# Designing a nanobody against a bacterial 4VR domain

The site on this bacterial 4-vinyl reductase 4VR domain-containing protein posed a mixed chemical problem. A nanobody had to cover hydrophobic side chains on helices and a strand, accommodate nearby acids, and meet a loop with backbone groups available for hydrogen bonding. All structures and binding effects here were predicted by evaluating modelled interfaces, not measured.

Target sequence: MQLVLDHKFDQKTGRHFINDTQIVFHCHHFTTLYTQLAIDAGKTALLANVAEENFLKILTDYYKQHGIESLDDKIEIACQYYSAIGLGTLEVCFIGKYSGEVKSANSHIEMGWIKKWSKYDKSVNYIGCGYVAAMFSAIFDNPLNSFHVEETKSIVKGDEYTMFKVVKN

Starting nanobody: QVQLQESGGGLVQAGGSLRLSCAASAADVRDLIVGWYRQAPGKERAAAAAAFGENRTSAADSVKGRFTISRDNAKNTVYLQMNSLKPEDTAVYYCAADLLNTDDGRYWGQGTQVTVSS

Folding the sequences together gives this model.
């Protein structure tokens, strides 16, 4: 299944849209900055939850609009969308209705972190955790906050790739 | 309801291979996520591999490259080929089925013991 990504630019108002959602382009450093600010403020759970809410809506609207029904196609579209918006790559290593493992070999938030602050002794990809939680909720038709997601491996900590572990609440 | 019959466990030397089978009844495996889980002594049950959709499979990172899951739709059966077995693979292996189209939970098999000796 191939992701449909319809980009429009309204020159009169200076607005970009992806699949009718207004977006603002920025470099990956802004996502690294959002992450650092959330860490400094002690609000990393909020960052993950805001990301989850946003991406759950995007994925569920896409599935409905394009008639995406099969598990295979839902997984494929969710992985493609993550890459299409510049966050990196996702590969589903294990998927069940109640648990999962999702690998990210290329993570632009974490690469931006390393470039700016070097390696770190804790995982930092809270936006990625939110996305993967949204992904599982959208795939299995669950509401917001149905899945807990944490990194069990992290590129920022020196691992070869990032791994998200998913467990249903 | 969905019933799962596991077979193929046993004792094997390190470096050896085993093939586990999970035969499903009362539901078509194409409407399920059929997964293999394992529980080593004193540990929590952990995911190993799953088969779903038309031809899709997945494997947990800890067993990738050594375990291969496959599905035979005609026999309504899911297989776990375990190669290059290590003593740490010793566990009870469970087959489980997640229904894709209902809110019903998960159905479990009875489990089959796999013991890998050094």
């Amino acid at each position: 299944m191939q992701l449909v990504l319809d980009h429009k630019f309204d020159q009169k108002t200076g607005r970009h849209f992806i699949n009718d959602t207004q977006i603002v382009f920025h470099c990956h450093h802004f996502t690294t900055l959002y992450t650092q600010l959330a860490i400094d403020a002690g609000k990393t759970a909020l960052l993950a939850n805001v990301a989850e809410e946003n991406f759950l809506k995007i994925l569920t609207d896409y599935y409905k609009q394009h008639g995406i029904e099969s598990l295979d196609d839902k997984i494929e579209i969710a992985c493609q969308y993550y890459s299409a918006i510049g966050l990196g790559t996702l590969e589903v290593c294990f998927i069940g209705k109640y648990s999962g493992e999702v690998k990210s070999a290329n993570s632009h938030i974490e690469m931006g972190w390393i470039k700016k602050w070097s390696k770190y002794d804790k995982s930092v990809n809270y936006i990625g955790c939110g996305y993967v939680a949204a992904m599982f909720s959208a795939i299995f038709d669950n509401p917001l906050n149905s899945f807990h997601v944490e990194e069990t491996k992290s590129i920022v900590k020196g691992d070869e790739y990032t791994m998200f572990k998913v467990v249903k609440n | 309801q969905v019933q799962l019959q596991e077979s193929g466990g046993g004792l094997v030397q390190a470096g050896g291979s085993l093939r586990l089978s999970c035969a499903a009844s009362a539901a078509d495996v194409r409407d399920l996520i059929v997964g293999w889980y394992r529980q080593a002594p004193g540990k929590e049950r952990a995911a190993a591999a799953a088969a779903f959709g038309e031809n899709r499979t997945s494997a947990a990172d800890s067993v990738k490259g050594r375990f291969t899951i496959s599905r035979d739709n005609a026999k309504n059966t899911v297989y776990l080929q375990m190669n290059s077995l290590k003593p740490e693979d010793t566990a009870v292996y469970y087959c489980a089925a997640d229904l894709l189209n209902t809110d019903d939970g998960r159905y479990w098999g009875q489990g089959t013991q796999v013991t890998v000796s050094s």

Residues are numbered sequentially along each chain, not by an antibody scheme. Initially, the binder's CDR1 residue I33 lay against target L71, G96 and F140. CDR2 met the helix carrying L71, D72 and I75 and the strand from V92 to I95, while CDR3 held the loop at K97 and Y98. Framework residues added packing on target F94 and outlying salt bridges.

Every substitution below was in the binder and was made on, and compared with, the best design so far.

## Round 1: R56N, S58T, A59G

Together, these CDR2 substitutions sharply decreased predicted affinity. R56 had rested against target D72, S58 had grazed the strand, and A59 had shared a backbone hydrogen bond with target C93. The variant could not be placed reliably, so no single change could be blamed.

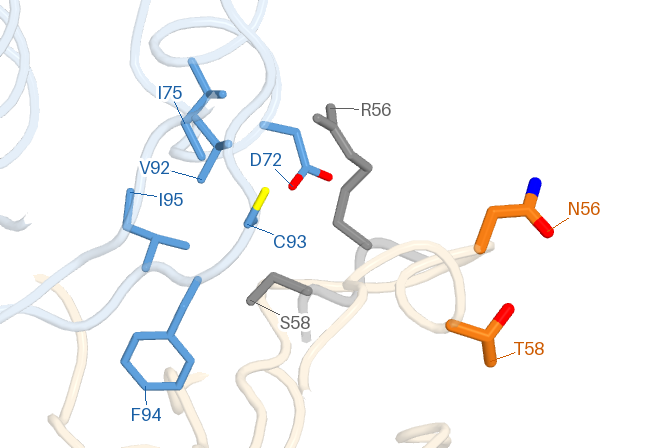
S58T and R56N overlaid on the earlier pose near target D72, I75 and V92 to I95, with old side chains gray, new ones orange and target residues blue. Each close-up shows one of several predicted models, with close polar atoms joined by dashes; some don't hold up in repeat predictions, and the text doesn't count them.

## Round 2: L99Y

L99Y, in CDR3, was predicted to be very harmful. L99 had hydrogen-bonded to target K97 through its backbone, which tyrosine could also offer, yet no dependable complex emerged. The bulky ring may have disturbed the loop's shape.

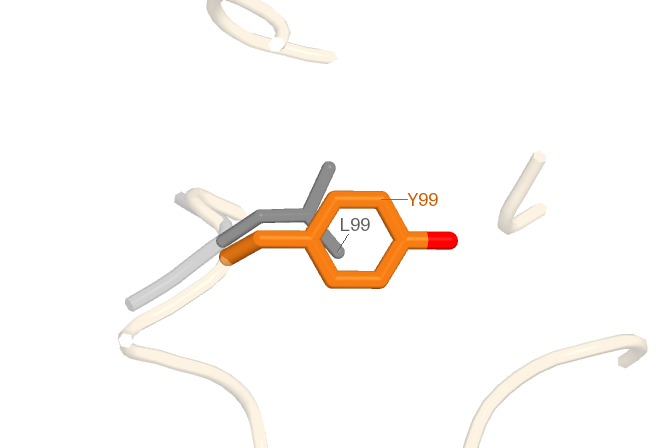
L99Y, with no target residue near enough to draw.

## Round 3: E54Q

Predicted affinity decreased with E54Q in CDR2. The backbone of E54 had hydrogen-bonded to target D72. Removing a negative charge beside an acid might seem attractive, but the variant's pose was uncertain, and the contacts did not explain the loss.

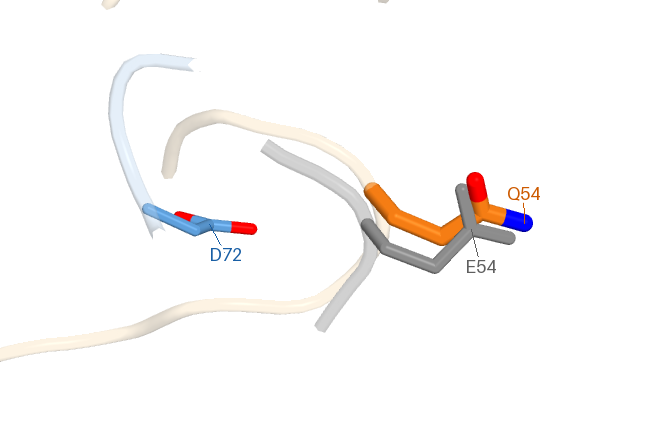
E54Q beside target D72.

## Round 4: E54N, D98Y, L99S

This combination brought a large decrease in predicted affinity. Besides positions 54 and 99, it altered the binder's D98, which had hydrogen-bonded to the backbone of target K97 and packed against K97 and Y98. With no trustworthy pose, the effects could not be separated.

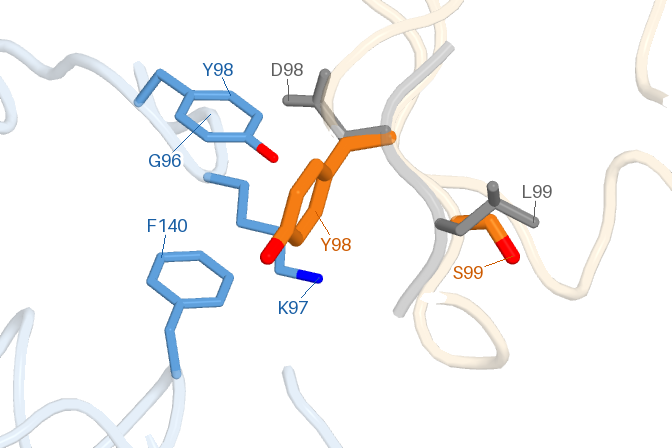
D98Y and L99S overlaid on the earlier pose near target G96, K97, Y98 and F140.

## Round 5: R56K, A59M, L100W

These substitutions were predicted to be strongly harmful as a set. Lysine preserved the charge of R56 near target D72, but methionine enlarged position 59 beside the strand, and tryptophan replaced a CDR3 leucine that only brushed target L71. Crowding was possible, though no reliable model showed it.

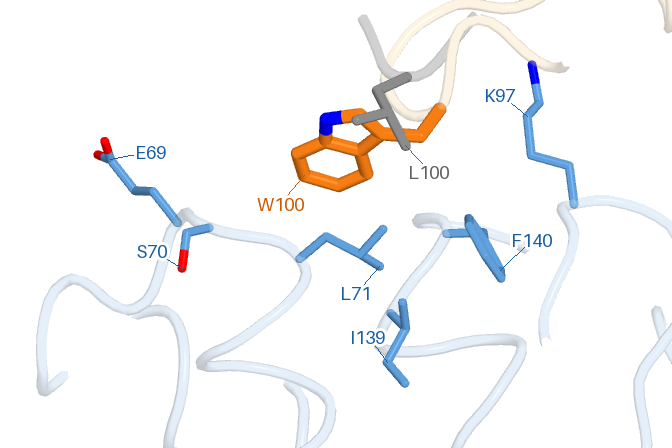
L100W near target L71, K97, I139 and F140.

## Round 6: T102V

T102V, in CDR3, decreased predicted affinity greatly. T102 had made a backbone hydrogen bond to target K97, and the variant found no convincing placement. Valine has threonine's shape without its hydroxyl, so that polar group may have supported the loop.

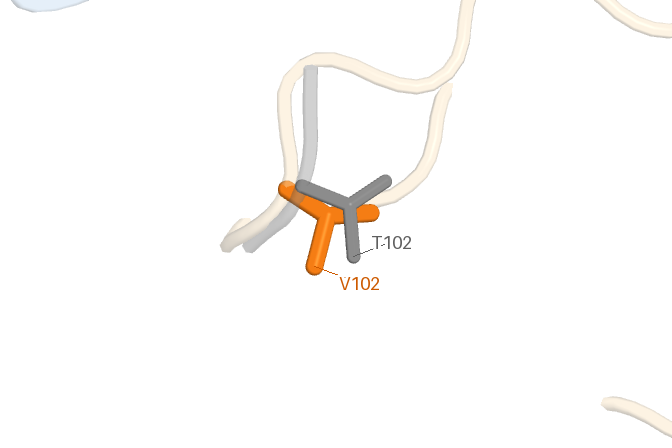
T102V overlaid on the earlier pose, with no target residue within drawing range.

## Round 7: F52Y

With F52Y in CDR2, predicted affinity increased. Tyrosine packed against target L71, I75 and I95, just as phenylalanine had. The ring still suited this hydrophobic patch, but the contacts did not reveal what the hydroxyl added. This became the best design so far.

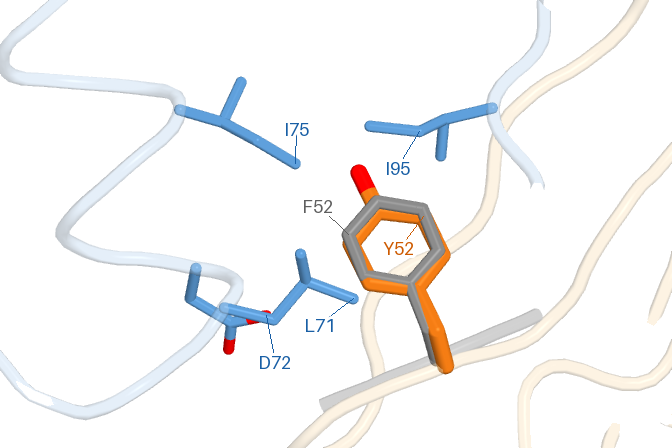
F52Y among target L71, D72, I75 and I95.

## Round 8: G53R

G53R was predicted to be very harmful. This CDR2 glycine had only skimmed target D72. Arginine might have paired with that acid, but the complex could not be modelled with confidence. Perhaps the loop needed glycine's small size or backbone freedom.

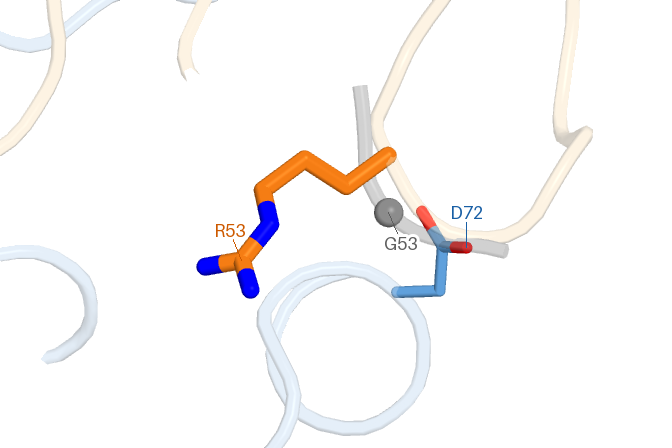
G53R near target D72.

## Round 9: G53S, D98N, L100I

Predicted affinity fell steeply with this trio. G53 and L100 had made only marginal contact, whereas D98 had hydrogen-bonded to the backbone of target K97. Each change was chemically modest, yet together they left no credible pose and no identifiable culprit.

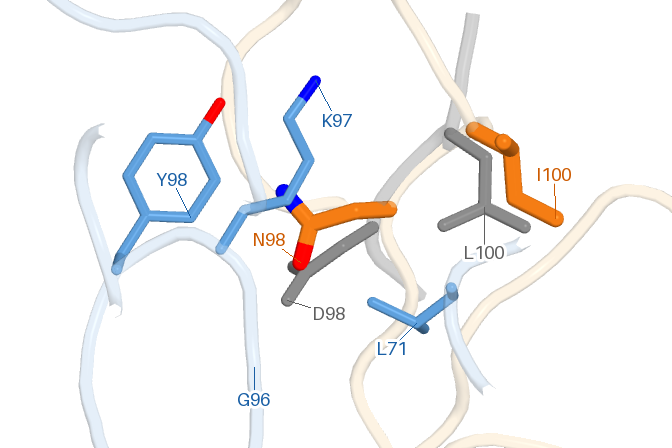
D98N and L100I overlaid on the earlier pose near target L71, G96, K97 and Y98.

## Round 10: L99Q

L99Q was predicted to be helpful. The backbone hydrogen bond to target K97 persisted, and new contacts appeared elsewhere in CDR3. The binder's D103 gained a hydrogen bond to target Y98 and a salt bridge with K168, while its R106 hydrogen-bonded to target S99. Glutamine may therefore have acted indirectly, by settling the loop. It joined Y52 in the best design so far.

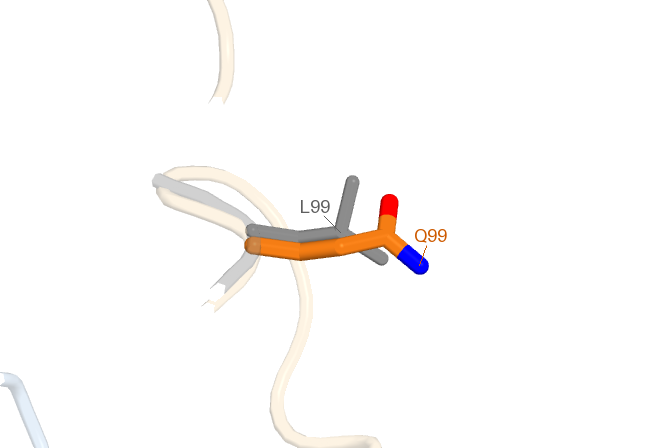
L99Q, with no target residue close enough to show.

## Round 11: Y52F, Q99D, R106Q

Predicted affinity increased when these were made together. The restored F52 left target L71, kept I75 and I95, and reached V92, C93 and F94. D99 retained the backbone bond to target K97. Q106 still packed on target Y98 but lacked arginine's hydrogen bond to S99.

Elsewhere, the binder's I33 gained contact with target F94 as Y37 lost it, L100 reached F140, and D61 lost its hydrogen bond to Y161. R56 now packed on target I75 and formed a salt bridge with D72. Better hydrophobic coverage was a plausible explanation, but no substitution could be credited alone. All three were carried forward.

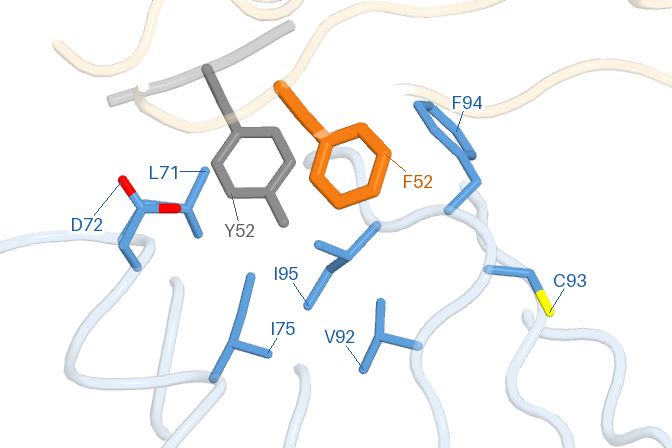
Y52F near target L71, D72, I75 and V92 to I95.

## Round 12: F52H

F52H decreased predicted affinity. Histidine hydrogen-bonded to target D72 and packed on L71 and I95, but gave up I75, V92, C93 and F94. The binder's I33 also lost target F94, although Y37 and A47 regained it. The new bond apparently did not compensate for a smaller, more polar ring on a hydrophobic surface.

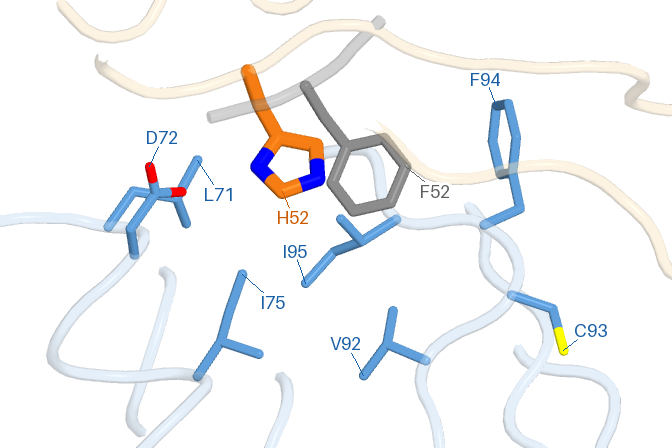
F52H near target L71, D72, I75 and V92 to I95.

## Round 13: D98F

D98F was predicted to be highly harmful, and the binding geometry became uncertain. Phenylalanine could not reproduce aspartate's side-chain hydrogen bond to the backbone of target K97, and its bulk may have fitted poorly against that loop.

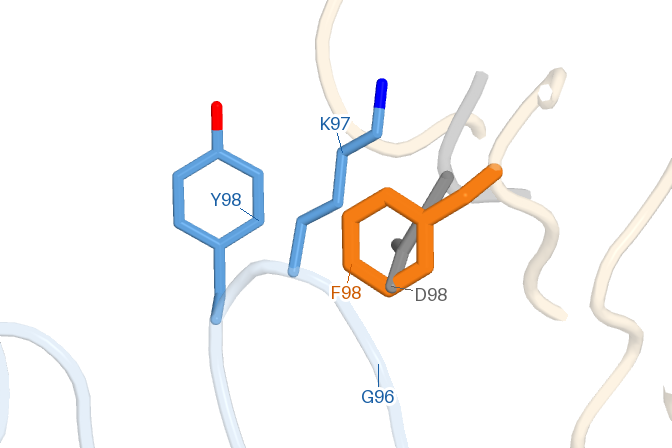
D98F beside target G96, K97 and Y98.

## Round 14: R56L, S58E, G105M

A large drop in predicted affinity followed these substitutions. Leucine removed the charge that R56 had paired with target D72, and glutamate added an acid beside the strand. Methionine replaced a CDR3 glycine whose backbone had hydrogen-bonded to target Y98. No reliable pose distinguished these possible causes.

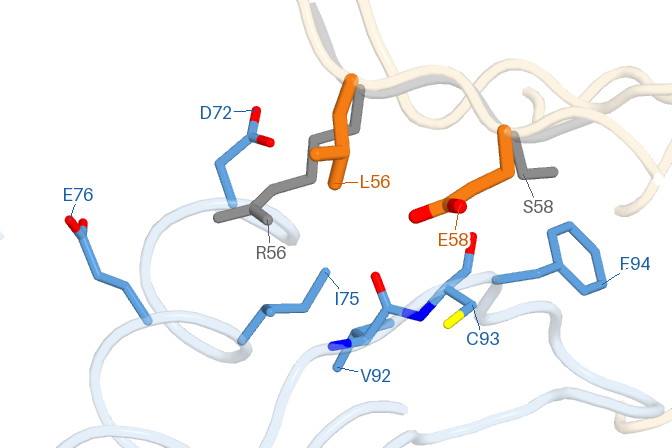
S58E and R56L overlaid on the earlier pose near target D72, I75, E76 and V92 to F94.

## Round 15: R56K, L100F, G105A

This milder set was predicted to be very harmful. Lysine kept the charge facing target D72, phenylalanine kept a hydrophobic group near F140, and alanine added only a methyl near Y98. The pose was nevertheless unresolved, suggesting that shape mattered at one or more of these positions.

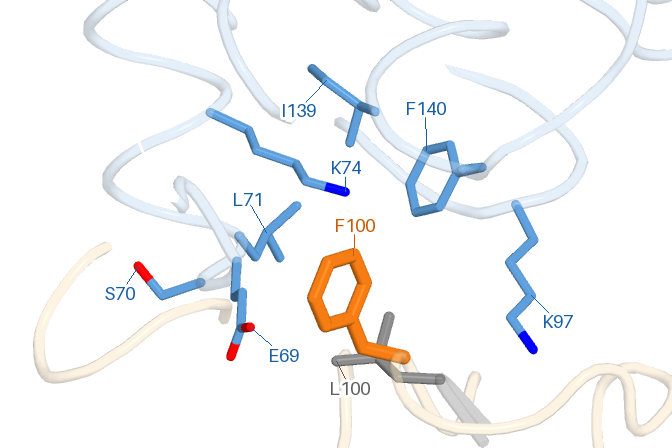
L100F near target L71, K74, K97, I139 and F140.

## Round 16: E54R

E54R decreased predicted affinity. It removed the like-charge pairing with target D72 and kept the backbone bond, but formed no salt bridge. The binder's S58 took over contact with target C93 from F52, and D61 regained its bond to Y161, while L100 lost F140. As with E54Q, removing the apparent repulsion brought no predicted benefit.

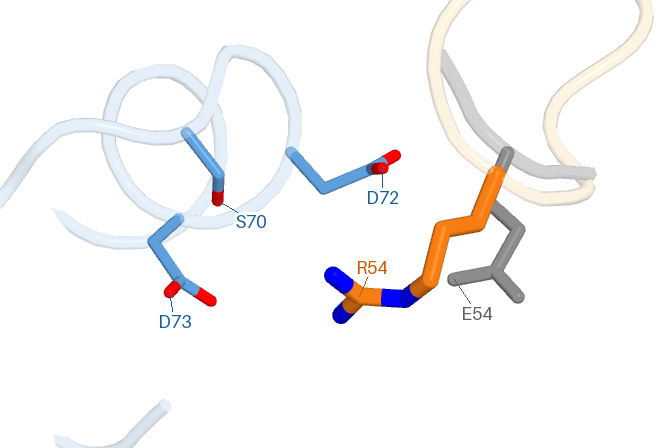
E54R near target S70, D72 and D73.

## Round 17: D99G

Predicted affinity decreased markedly with D99G, although the backbone bond to target K97 survived. The binder's F52 shifted from target V92 and C93 toward L71, and Y37 and A47 replaced I33 on target F94. Glycine may have loosened CDR3 enough to alter the whole fit.

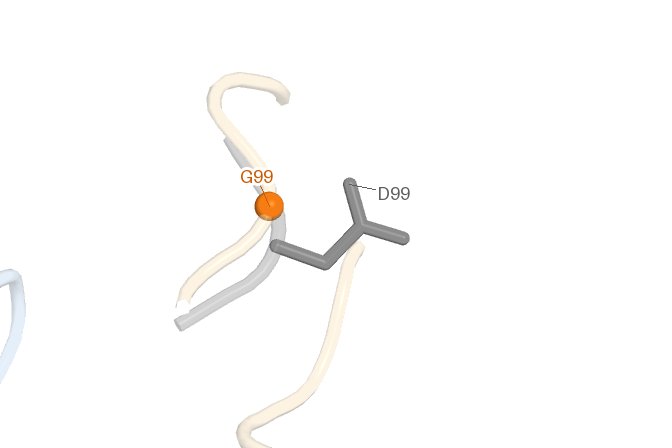
D99G, with no target residue near enough to appear.

## Round 18: D98R

D98R was predicted to be severely harmful and gave no dependable complex. It replaced the short hydrogen-bond acceptor facing the backbone of target K97 with a long, positive donor beside that lysine. As with D98F, losing aspartate's fit was a likely cause.

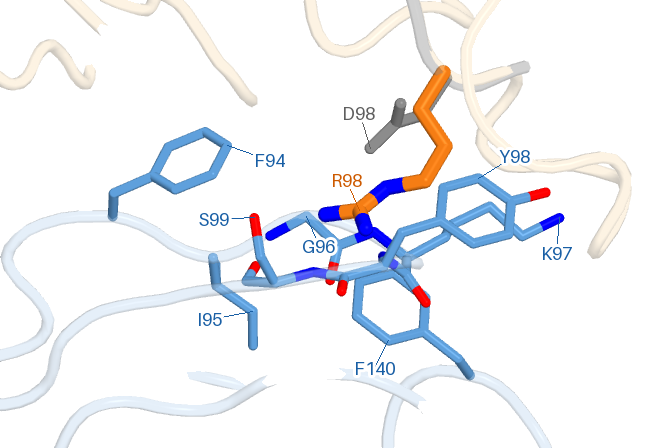
D98R overlaid on the earlier pose near target F94 to S99 and F140.

## What this target asks of a binder

The best design overall came from round 11. It differed from the start by L99D and R106Q, with far higher predicted affinity and a confidently modelled interface.

Final nanobody: QVQLQESGGGLVQAGGSLRLSCAASAADVRDLIVGWYRQAPGKERAAAAAAFGENRTSAADSVKGRFTISRDNAKNTVYLQMNSLKPEDTAVYYCAADDLNTDDGQYWGQGTQVTVSS

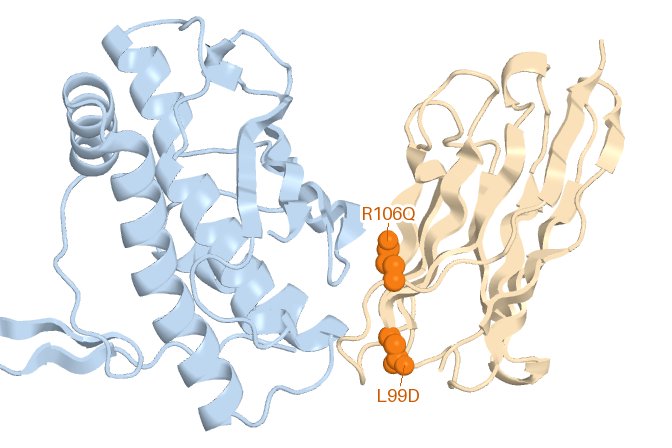
The final complex, with the target pale blue, the binder pale orange and side chains differing from the start as orange spheres.

The predictions favored hydrophobic cover from the binder's I33, A50, F52 and L100 over target L71, I75, V92 to I95 and F140. Position 52 suited phenylalanine or tyrosine, and histidine fared worse than phenylalanine. Near target D72, they favored keeping G53, E54 and the salt-bridging R56, although position 56 was never changed alone.

At target K97 and Y98, the models favored a polar CDR3. D98 bonded to the target backbone, D99, T102 and G105 bonded through their own backbones, D103 paired with K97, and Q106 packed on Y98. Position 99 did well with glutamine or, alongside other changes, aspartate.

The predictions argued against aromatic or basic residues at binder position 98, tyrosine or glycine at 99, valine at 102, and arginine at 53 or 54 as a way to engage target D72.